The surface covered by this nanobody combined a nonpolar patch, built from strand and helix side chains, with acidic residues around it. It belonged to the DNA-binding transcriptional regulator YafY from an unclassified Breznakia, and the sequence used may represent a single domain. All structures and outcomes here are model predictions, and experiments might show otherwise.

Target: MRKDYRFFKLTRIPDIEMIDEYFVRDIPENIFERSDDFEMEMIQVTLLFDVSMRTRVFEKFEEEDIQIKEEGIYVYTEMPNNDLLDSYILSCGDKVKVITPDVVRTRIIEKAKKLLEKYNI

Starting nanobody: EVQLVESGGGLVQPGGSLRLSCVGSGRFFRYHKVGWYRQAPGQEPEFLARITLLGRTYYADSVKGRFTISRDLAKSTVYLQMDYLKPEDTAVYYCNARRWFGDDEAWGQGTQVTVSS

In silico complex, binder last:
């Protein structure tokens, strides 16, 4: 069941505009424009967030997608299977782990390895 | 930016049915999950239903079995079929669209549903 605080937040203040502005700044606008004839593949993703991310997780995801467990916060959601997803995951640093699907998990691991190589590790 | 227009509200007798429509503009509307909410005067807002990008549906317990959310991508429209309506369902009904990983939200203007004999 969705919490009332989300509805009140959206109807009270222009935080929606500020959050939207930050979101747009993090994602290149031209990616969407260039894909007029290109359909984004949406895929089911399971993410495990560190408990320190609780506030940000509840602000970003629907309550029905969130399960709090002893080891952290699980999120079951749908995301584009492309660099937009990867950029989001990487923006969370070491506070998120991709549980499924394997294609996303593998892609993130490969990017992390290349990042370590840039630092001679 | 996505813009939403609700329609289909009106006066209906108890036990009747209505179908609400939420028409989304913008070519990225298909990548938004869409939810329906309602608010009666003097009441807190209530989540009713959501349909996701891949077509999964979620319903509040208060309406499960009576309301059905569906989506027609070709028409850029999300529907809320409301059956077996009760006076308690009287409210302004709003649709909401959210992107897959942001707080980008769009709300419609609302459509009044009145259930009265």
């Amino acid at each position: 069941m969705r919490k009332d605080y989300r509805f009140f937040k959206l109807t009270r203040i222009p935080d929606i505009e500020m959050i939207d502005e930050y979101f747009v700044r993090d994602i290149p606008e031209n990616i969407f424009e260039r894909s007029d004839d290109f359909e984004m593949e949406m895929i089911q993703v399971t993410l495990l967030f560190d408990v320190s991310m609780r506030t940000r997780v509840f602000e970003k995801f629907e309550e029905e997608d969130i399960q709090i467990k002893e080891e952290g916060i699980y999120v079951y959601t749908e995301m584009p299977n492309n660099d937009l997803l990867d950029s989001y995951i990487l923006s969370c640093g070491d506070k998120v782990k991709v549980i499924t699907p394997d294609v996303v998990r593998t892609r993130i691991i490969e990017k992390a390895k290349k990042l370590l190589e840039k630092y001679n590790i | 930016e996505v813009q939403l227009v609700e329609s289909g509200g009106g006066l209906v007798q108890p036990g009747g049915s209505l179908r609400l429509s939420c028409v989304g503009s913008g070519r990225f509307f298909r990548y938004h999950k869409v939810g329906w909410y309602r608010q009666a005067p003097g009441q807190e807002p209530e989540f009713l239903a959501r349909i996701t990008l891949l077509g999964r549906t979620y319903y509040a317990d208060s309406v499960k079995g009576r309301f059905t959310i569906s989506r027609d991508l070709a028409k850029s429209t999300v529907y809320l079929q409301m059956d077996y309506l009760k006076p308690e369902d009287t409210a302004v009904y709003y649709c909401n669209a959210r992107r897959w990983f942001g707080d980008d939200e769009a709300w419609g203007q609302g459509t009044q549903v009145t259930v009265s004999s």

Residues are numbered sequentially along each chain, not by an antibody scheme. In the starting complex, the binder's CDR1 lay along an acidic target loop, CDR2 met the target's Met42, Glu62 and Glu78, and CDR3 reached Met79, Leu84 and Tyr88. Each round was compared with the baseline, the best design up to that point.

## Round 1: Position 98

R98K — predicted call: no difference. The binder's Arg98, in CDR3, had formed a salt bridge with the target's Glu62 while lying against the like-charged Arg6. Lysine kept the bridge and left Arg6 behind. As the pose shifted, the binder's Asp103 paired with the target's Lys60, but some framework packing was lost. Either positive side chain appeared to serve, and Arg98 stayed.

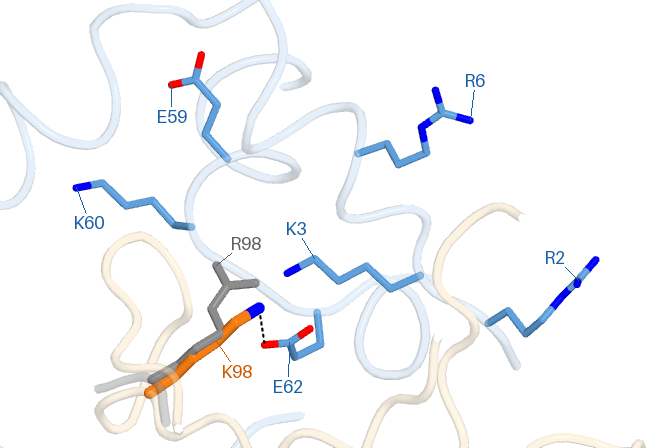
R98K near the target's Arg6, Lys60 and Glu62, with the old side chain gray, the new one orange and target residues blue. Throughout, dashed lines are the polar contacts of just the one model drawn; the description keeps to bonds found in a majority of the models.

## Round 2: Positions 30, 104 and 105

The R30D+D104R+E105L form of the binder was predicted to grip the target less tightly. In CDR1, aspartate at 30 gave up the arginine's salt bridge with the target's Glu39. In CDR3, Asp104 had only grazed the target's Phe23, whereas Arg104 packed against Glu29; position 105 made no lasting contact in either form. Placing a negative charge by an acidic loop was a plausible cost, but the mutations could not be judged separately. None was kept.

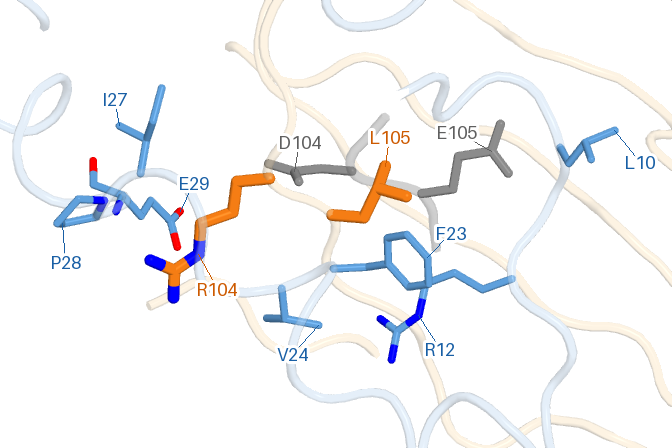
D104R and E105L near the target's Phe23, Ile27 and Glu29.

## Round 3: Position 50

The predicted binding call for R50T was a large loss. The binder's Arg50, in CDR2, had packed on the target's Glu62 and formed salt bridges with Glu62 and Glu64. With threonine, the binder could not be placed with confidence. A short, neutral side chain presumably lacked the reach and charge to engage these carboxylates, and Arg50 was retained.

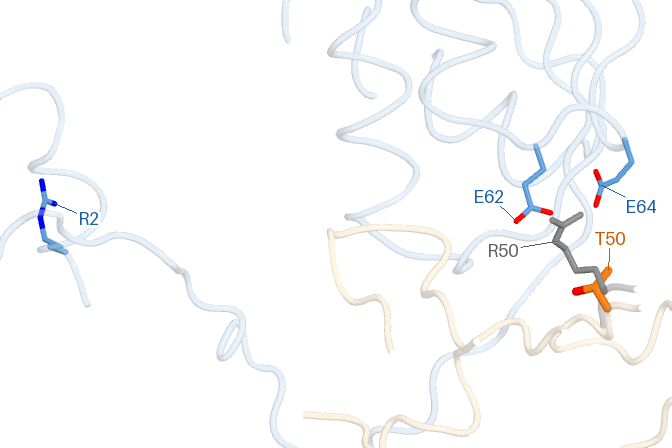
R50T beside the target's Glu62 and Glu64.

## Round 4: Position 101

F101V — computed call: no difference. The binder's Phe101, in CDR3, had rested on the target's Ile27, Met79 and Tyr88, and the smaller valine reached only Tyr88. The neighbouring Trp100 also lost some packing. Possibly in compensation, the binder's Arg98 hydrogen-bonded to the backbone of the target's Glu59, and Asp103 paired with the target's Lys60. The baseline stood.

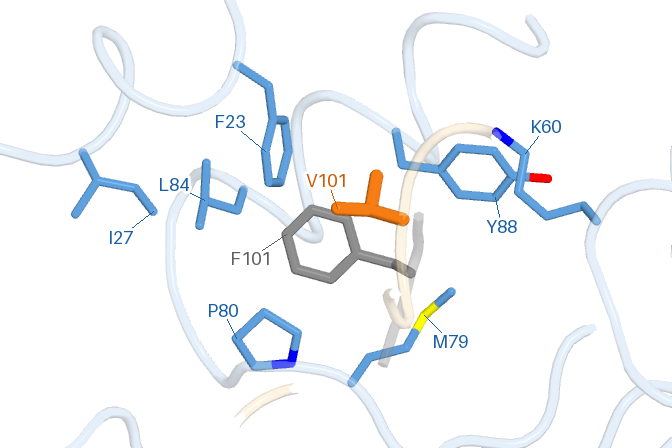
F101V among the target's Ile27, Met79 and Tyr88.

## Round 5: Position 27

The R27A form was expected to grip the target about as tightly as the baseline. The binder's Arg27, in CDR1, had made a salt bridge with the target's Asp36 and hydrogen bonds to the backbone of Phe32 and Glu33. Alanine made no stable contact, and the pose shifted. Polar contacts on an exposed loop compete with water, which may explain why these were dispensable. The mutation was not adopted.

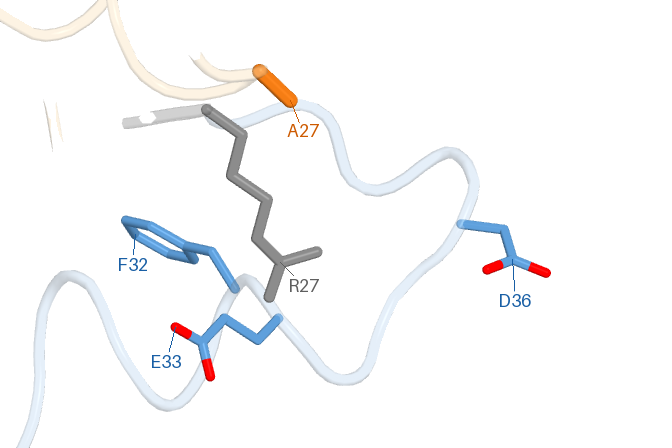
R27A beside the target's Phe32, Glu33 and Asp36.

## Round 6: Position 50

The modelled binding call for R50N was a large loss. The binder again had no reliable placement once Arg50 no longer bridged to the target's Glu62 and Glu64. Asparagine can donate hydrogen bonds, but like threonine it is short and uncharged. Together the variants suggested that polarity alone was insufficient, and the arginine remained.

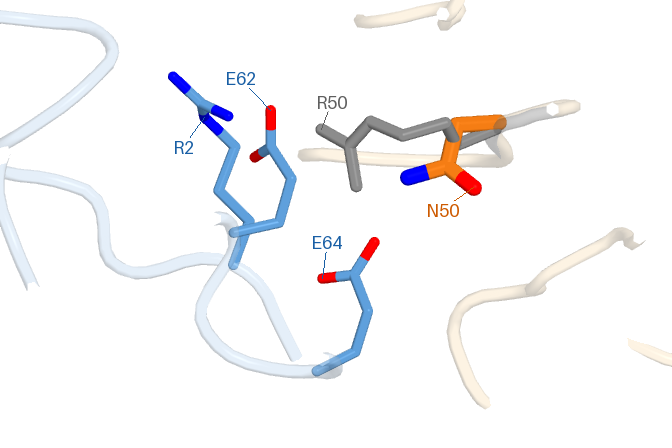
R50N, with the variant laid onto the earlier design's pose, near the target's Glu62 and Glu64.

## Round 7: Position 53

L53Q — predicted call: better. Like the leucine it replaced in CDR2, glutamine packed on the target's Met42 and kept a backbone hydrogen bond with Glu78. The pose shifted, parting the binder's Arg98 from the like-charged target residue Arg6, although some packing elsewhere was lost. That relief may have helped, but the contacts at 53 did not explain the gain. L53Q entered the baseline.

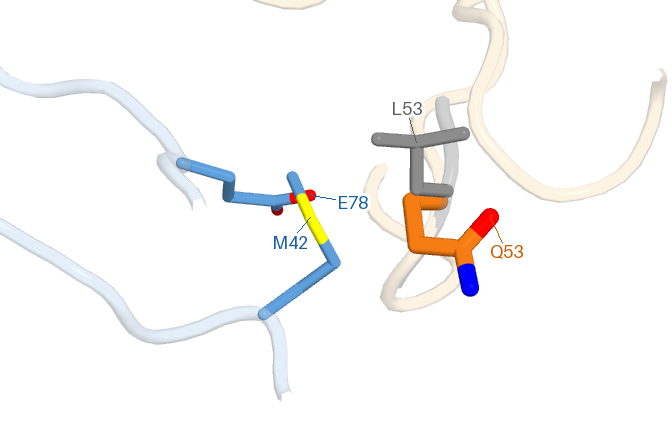
L53Q against the target's Met42 and Glu78.

## Round 8: Position 101

The F101G form was predicted to grip the target less tightly. In the new baseline, the binder's Phe101 packed on the target's Met79, Leu84 and Tyr88. Glycine held no contact, and the pose moved. Since valine had been tolerated earlier, the site seemed to need some nonpolar bulk, though not necessarily a ring. Glycine may also have loosened the loop, and it was not carried forward.

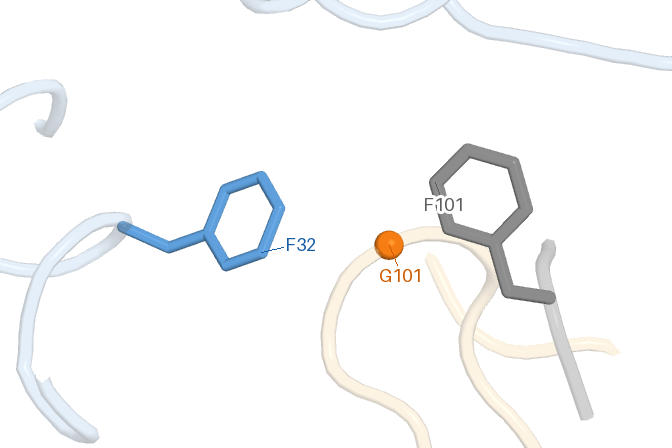
F101G, with the old binder laid onto the new pose and the target's Phe32 drawn.

## Round 9: Positions 32, 58 and 102

The computed binding call for H32P+Y58H+G102F was a loss. In CDR1, Pro32 packed on the target's Met42, where histidine had made no lasting contact. In CDR2, His58 lay on the target's Glu64 as tyrosine had, and in CDR3, Phe102 packed on Lys60, which glycine had merely brushed. In the shifted pose, however, the binder's Tyr31 lost its packing and backbone hydrogen bond with the target's Met40. Adding a proline or removing a glycine can reshape a loop, but no single cause was isolated. The set was dropped.

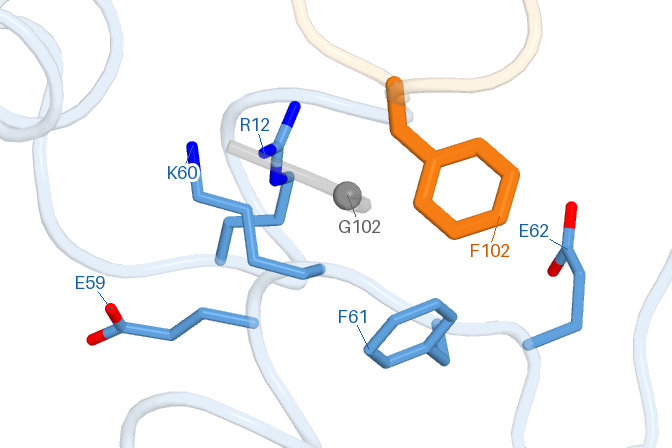
G102F near the target's Glu59, Lys60 and Phe61.

## Round 10: Position 54

L54K — modelled call: much worse. The binder's Leu54, in CDR2, had packed on the target's Met42, Ile43 and Glu78, with a backbone hydrogen bond to Glu78. The lysine variant yielded no dependable pose, despite the nearby carboxylate. A charged group probably fitted poorly where a branched hydrocarbon had lain against the target's strands. Leu54 stayed.

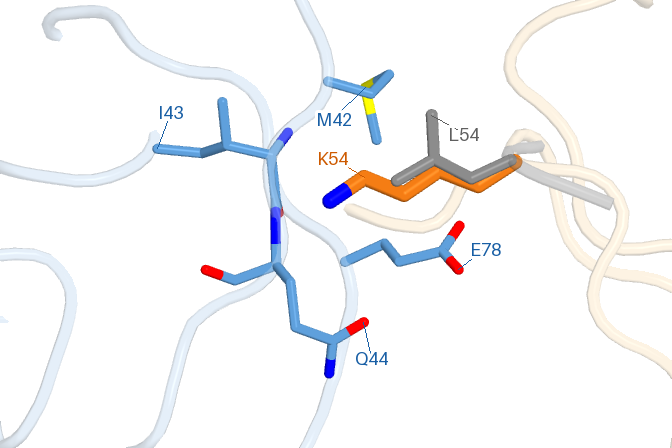
L54K, with the variant laid onto the earlier design's pose, beside the target's Met42, Ile43 and Glu78.

## Round 11: Position 54

The L54E form was expected to grip the target far less tightly. It too gave no confident placement. Repulsion from the target's Glu78 could have contributed, but could not account for the lysine result. With both charges disfavoured, the simpler inference was that position 54 needed nonpolar packing on the target's Met42 and Ile43. The baseline was unchanged.

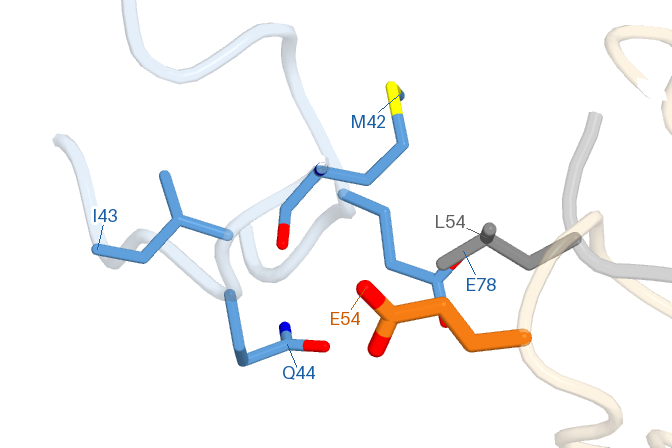
L54E beside the target's Met42, Ile43 and Glu78.

## Round 12: Position 101

The predicted binding call for F101W was no change. The larger ring kept the target's Leu84 but exchanged Met79 and Tyr88 for Met40 and Pro80. The accompanying shift brought the binder's Asp104 close to the like-charged target residue Glu29. Extra bulk apparently relocated the packing without improving it, and tryptophan was not adopted.

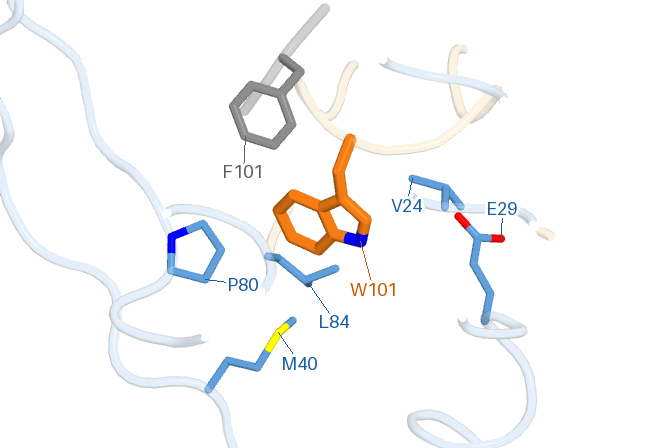
F101W, with the old binder laid onto the new pose, near the target's Met40, Pro80 and Leu84.

## Round 13: Position 101

F101L — computed call: better. Leucine kept the phenylalanine's contacts with the target's Met79 and Tyr88 and reached Phe61 in place of Leu84. As the pose adjusted, the binder's Gly102 formed a main-chain hydrogen bond with the backbone of the target's Lys60. Longer than valine and more pliable than the rings, leucine may have filled the site while letting the loop settle. F101L joined L53Q in the baseline.

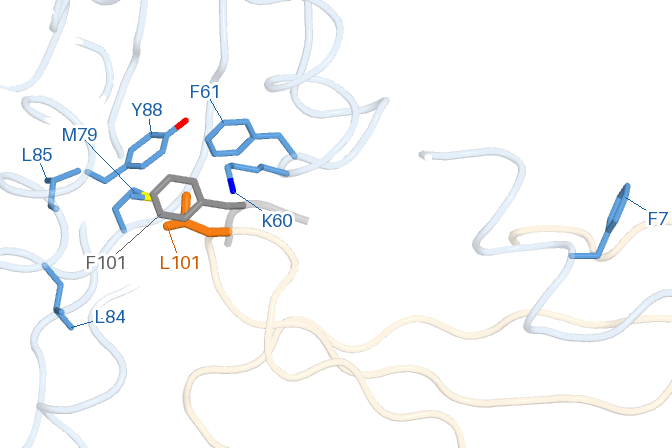
F101L among the target's Phe61, Met79 and Tyr88.

## Round 14: Positions 27, 52 and 100

The R27K+T52R+W100L form was predicted to grip the target less tightly. Lys27 lost the salt bridge to the target's Asp36. In CDR2, Arg52 traded threonine's hydrogen bond with the target's Glu78 for salt bridges with Glu64 and Asp65. In CDR3, Trp100 had spanned the target's Met40, Met42, Met79, Pro80 and Leu84, whereas Leu100 lay on Lys60 and Phe61. The binder's Leu101 moved toward the vacated surface, and Gly102 lost its backbone hydrogen bond. Removing the tryptophan was a plausible cost, though not separable from the other mutations. All were discarded.

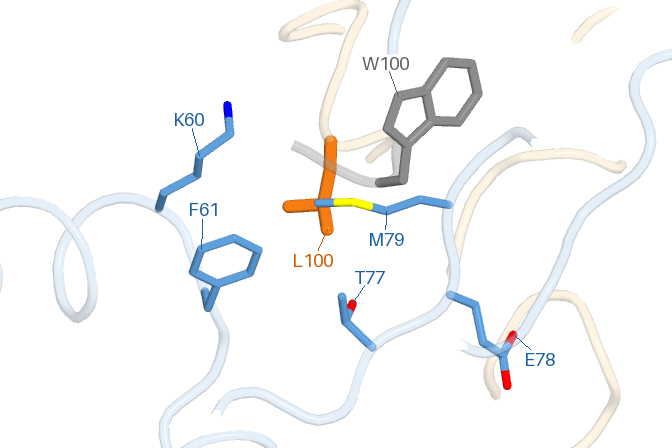
W100L, with the old binder laid onto the new pose, near the target's Lys60, Phe61 and Met79.

## Round 15: Positions 55, 58 and 104

The modelled binding call for G55H+Y58H+D104R was a gain. Position 55, in CDR2, made no lasting contact before or after, and His58 preserved the packing on the target's Glu64. Arg104 formed a salt bridge with the target's Glu29, where aspartate had held no contact. In the shifted pose, the binder's Arg56 paired with the target's Glu78, and Arg27 hydrogen-bonded to the backbone of the target's Ser35. Better charge matching was a reasonable explanation, but Y58H and D104R had each appeared in a losing set, so credit belonged to the combination. It became the baseline.

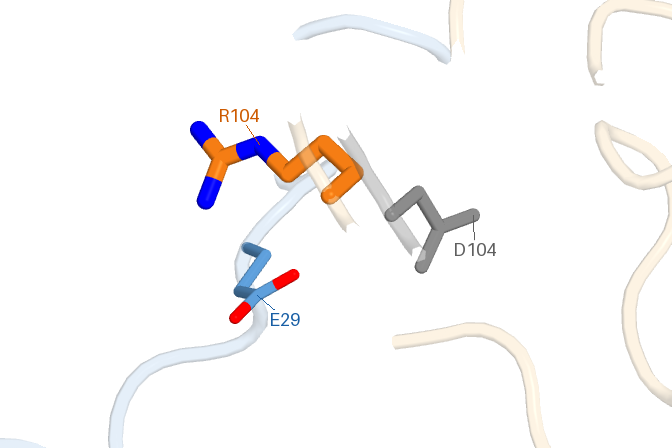
D104R beside the target's Glu29.

## Round 16: Position 100

W100T — predicted call: much worse. Threonine touched the target's Phe61 and Met79 and hydrogen-bonded to the backbone of Glu78, but abandoned Met40, Met42, Pro80 and Leu84. The pose shifted, and the binder's Arg27 lost its hold on the target's Ser35 and Asp36. Although the binder's Leu101 took over some of the packing, a small polar residue apparently could not replace the broad indole ring. Trp100 was kept.

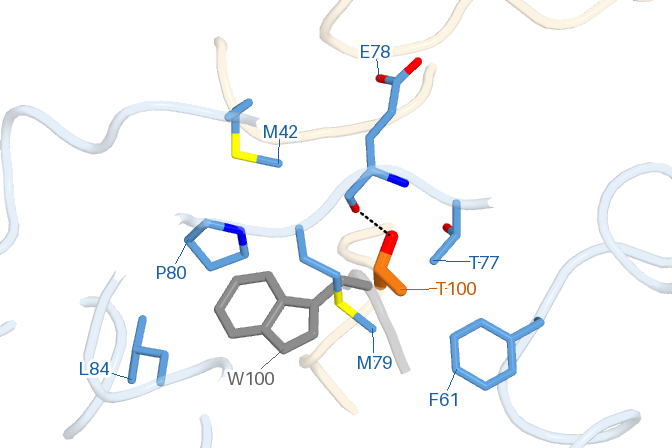
W100T among the target's Phe61, Glu78, Met79 and Pro80.

## The resulting design

The best design came from round 15 and carried L53Q+G55H+Y58H+F101L+D104R. It was predicted to bind far better than the starting nanobody, with a confidently modelled interface.

Final nanobody: EVQLVESGGGLVQPGGSLRLSCVGSGRFFRYHKVGWYRQAPGQEPEFLARITQLHRTHYADSVKGRFTISRDLAKSTVYLQMDYLKPEDTAVYYCNARRWLGDREAWGQGTQVTVSS

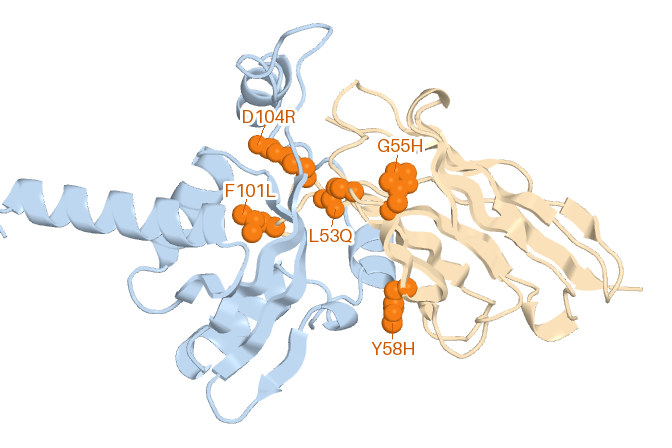
The whole final complex, with the target pale blue, the binder pale orange and the side chains that differ from the start as orange spheres.

## What the target wanted

The predictions favoured a binder resting on Arg50, Leu54 and Trp100. Position 50 suited a long, positive side chain reaching the target's Glu62 and Glu64. Position 54 suited a nonpolar one against the target's Met42 and Ile43, and position 100 a large aromatic across the patch from Met40 to Leu84. At binder position 101, leucine did best, with valine and the aromatic residues tolerated.

Around this core, the predictions preferred glutamine to leucine at 53, accepted either arginine or lysine at 98, and tolerated alanine at 27. His55, His58 and Arg104 were favoured only as a set, with the arginine facing the target's Glu29. The substitutions to avoid were short neutral residues at 50, either charge at 54, a small polar residue at 100 and glycine at 101. New contacts elsewhere did not rescue designs that had given up the tryptophan's packing.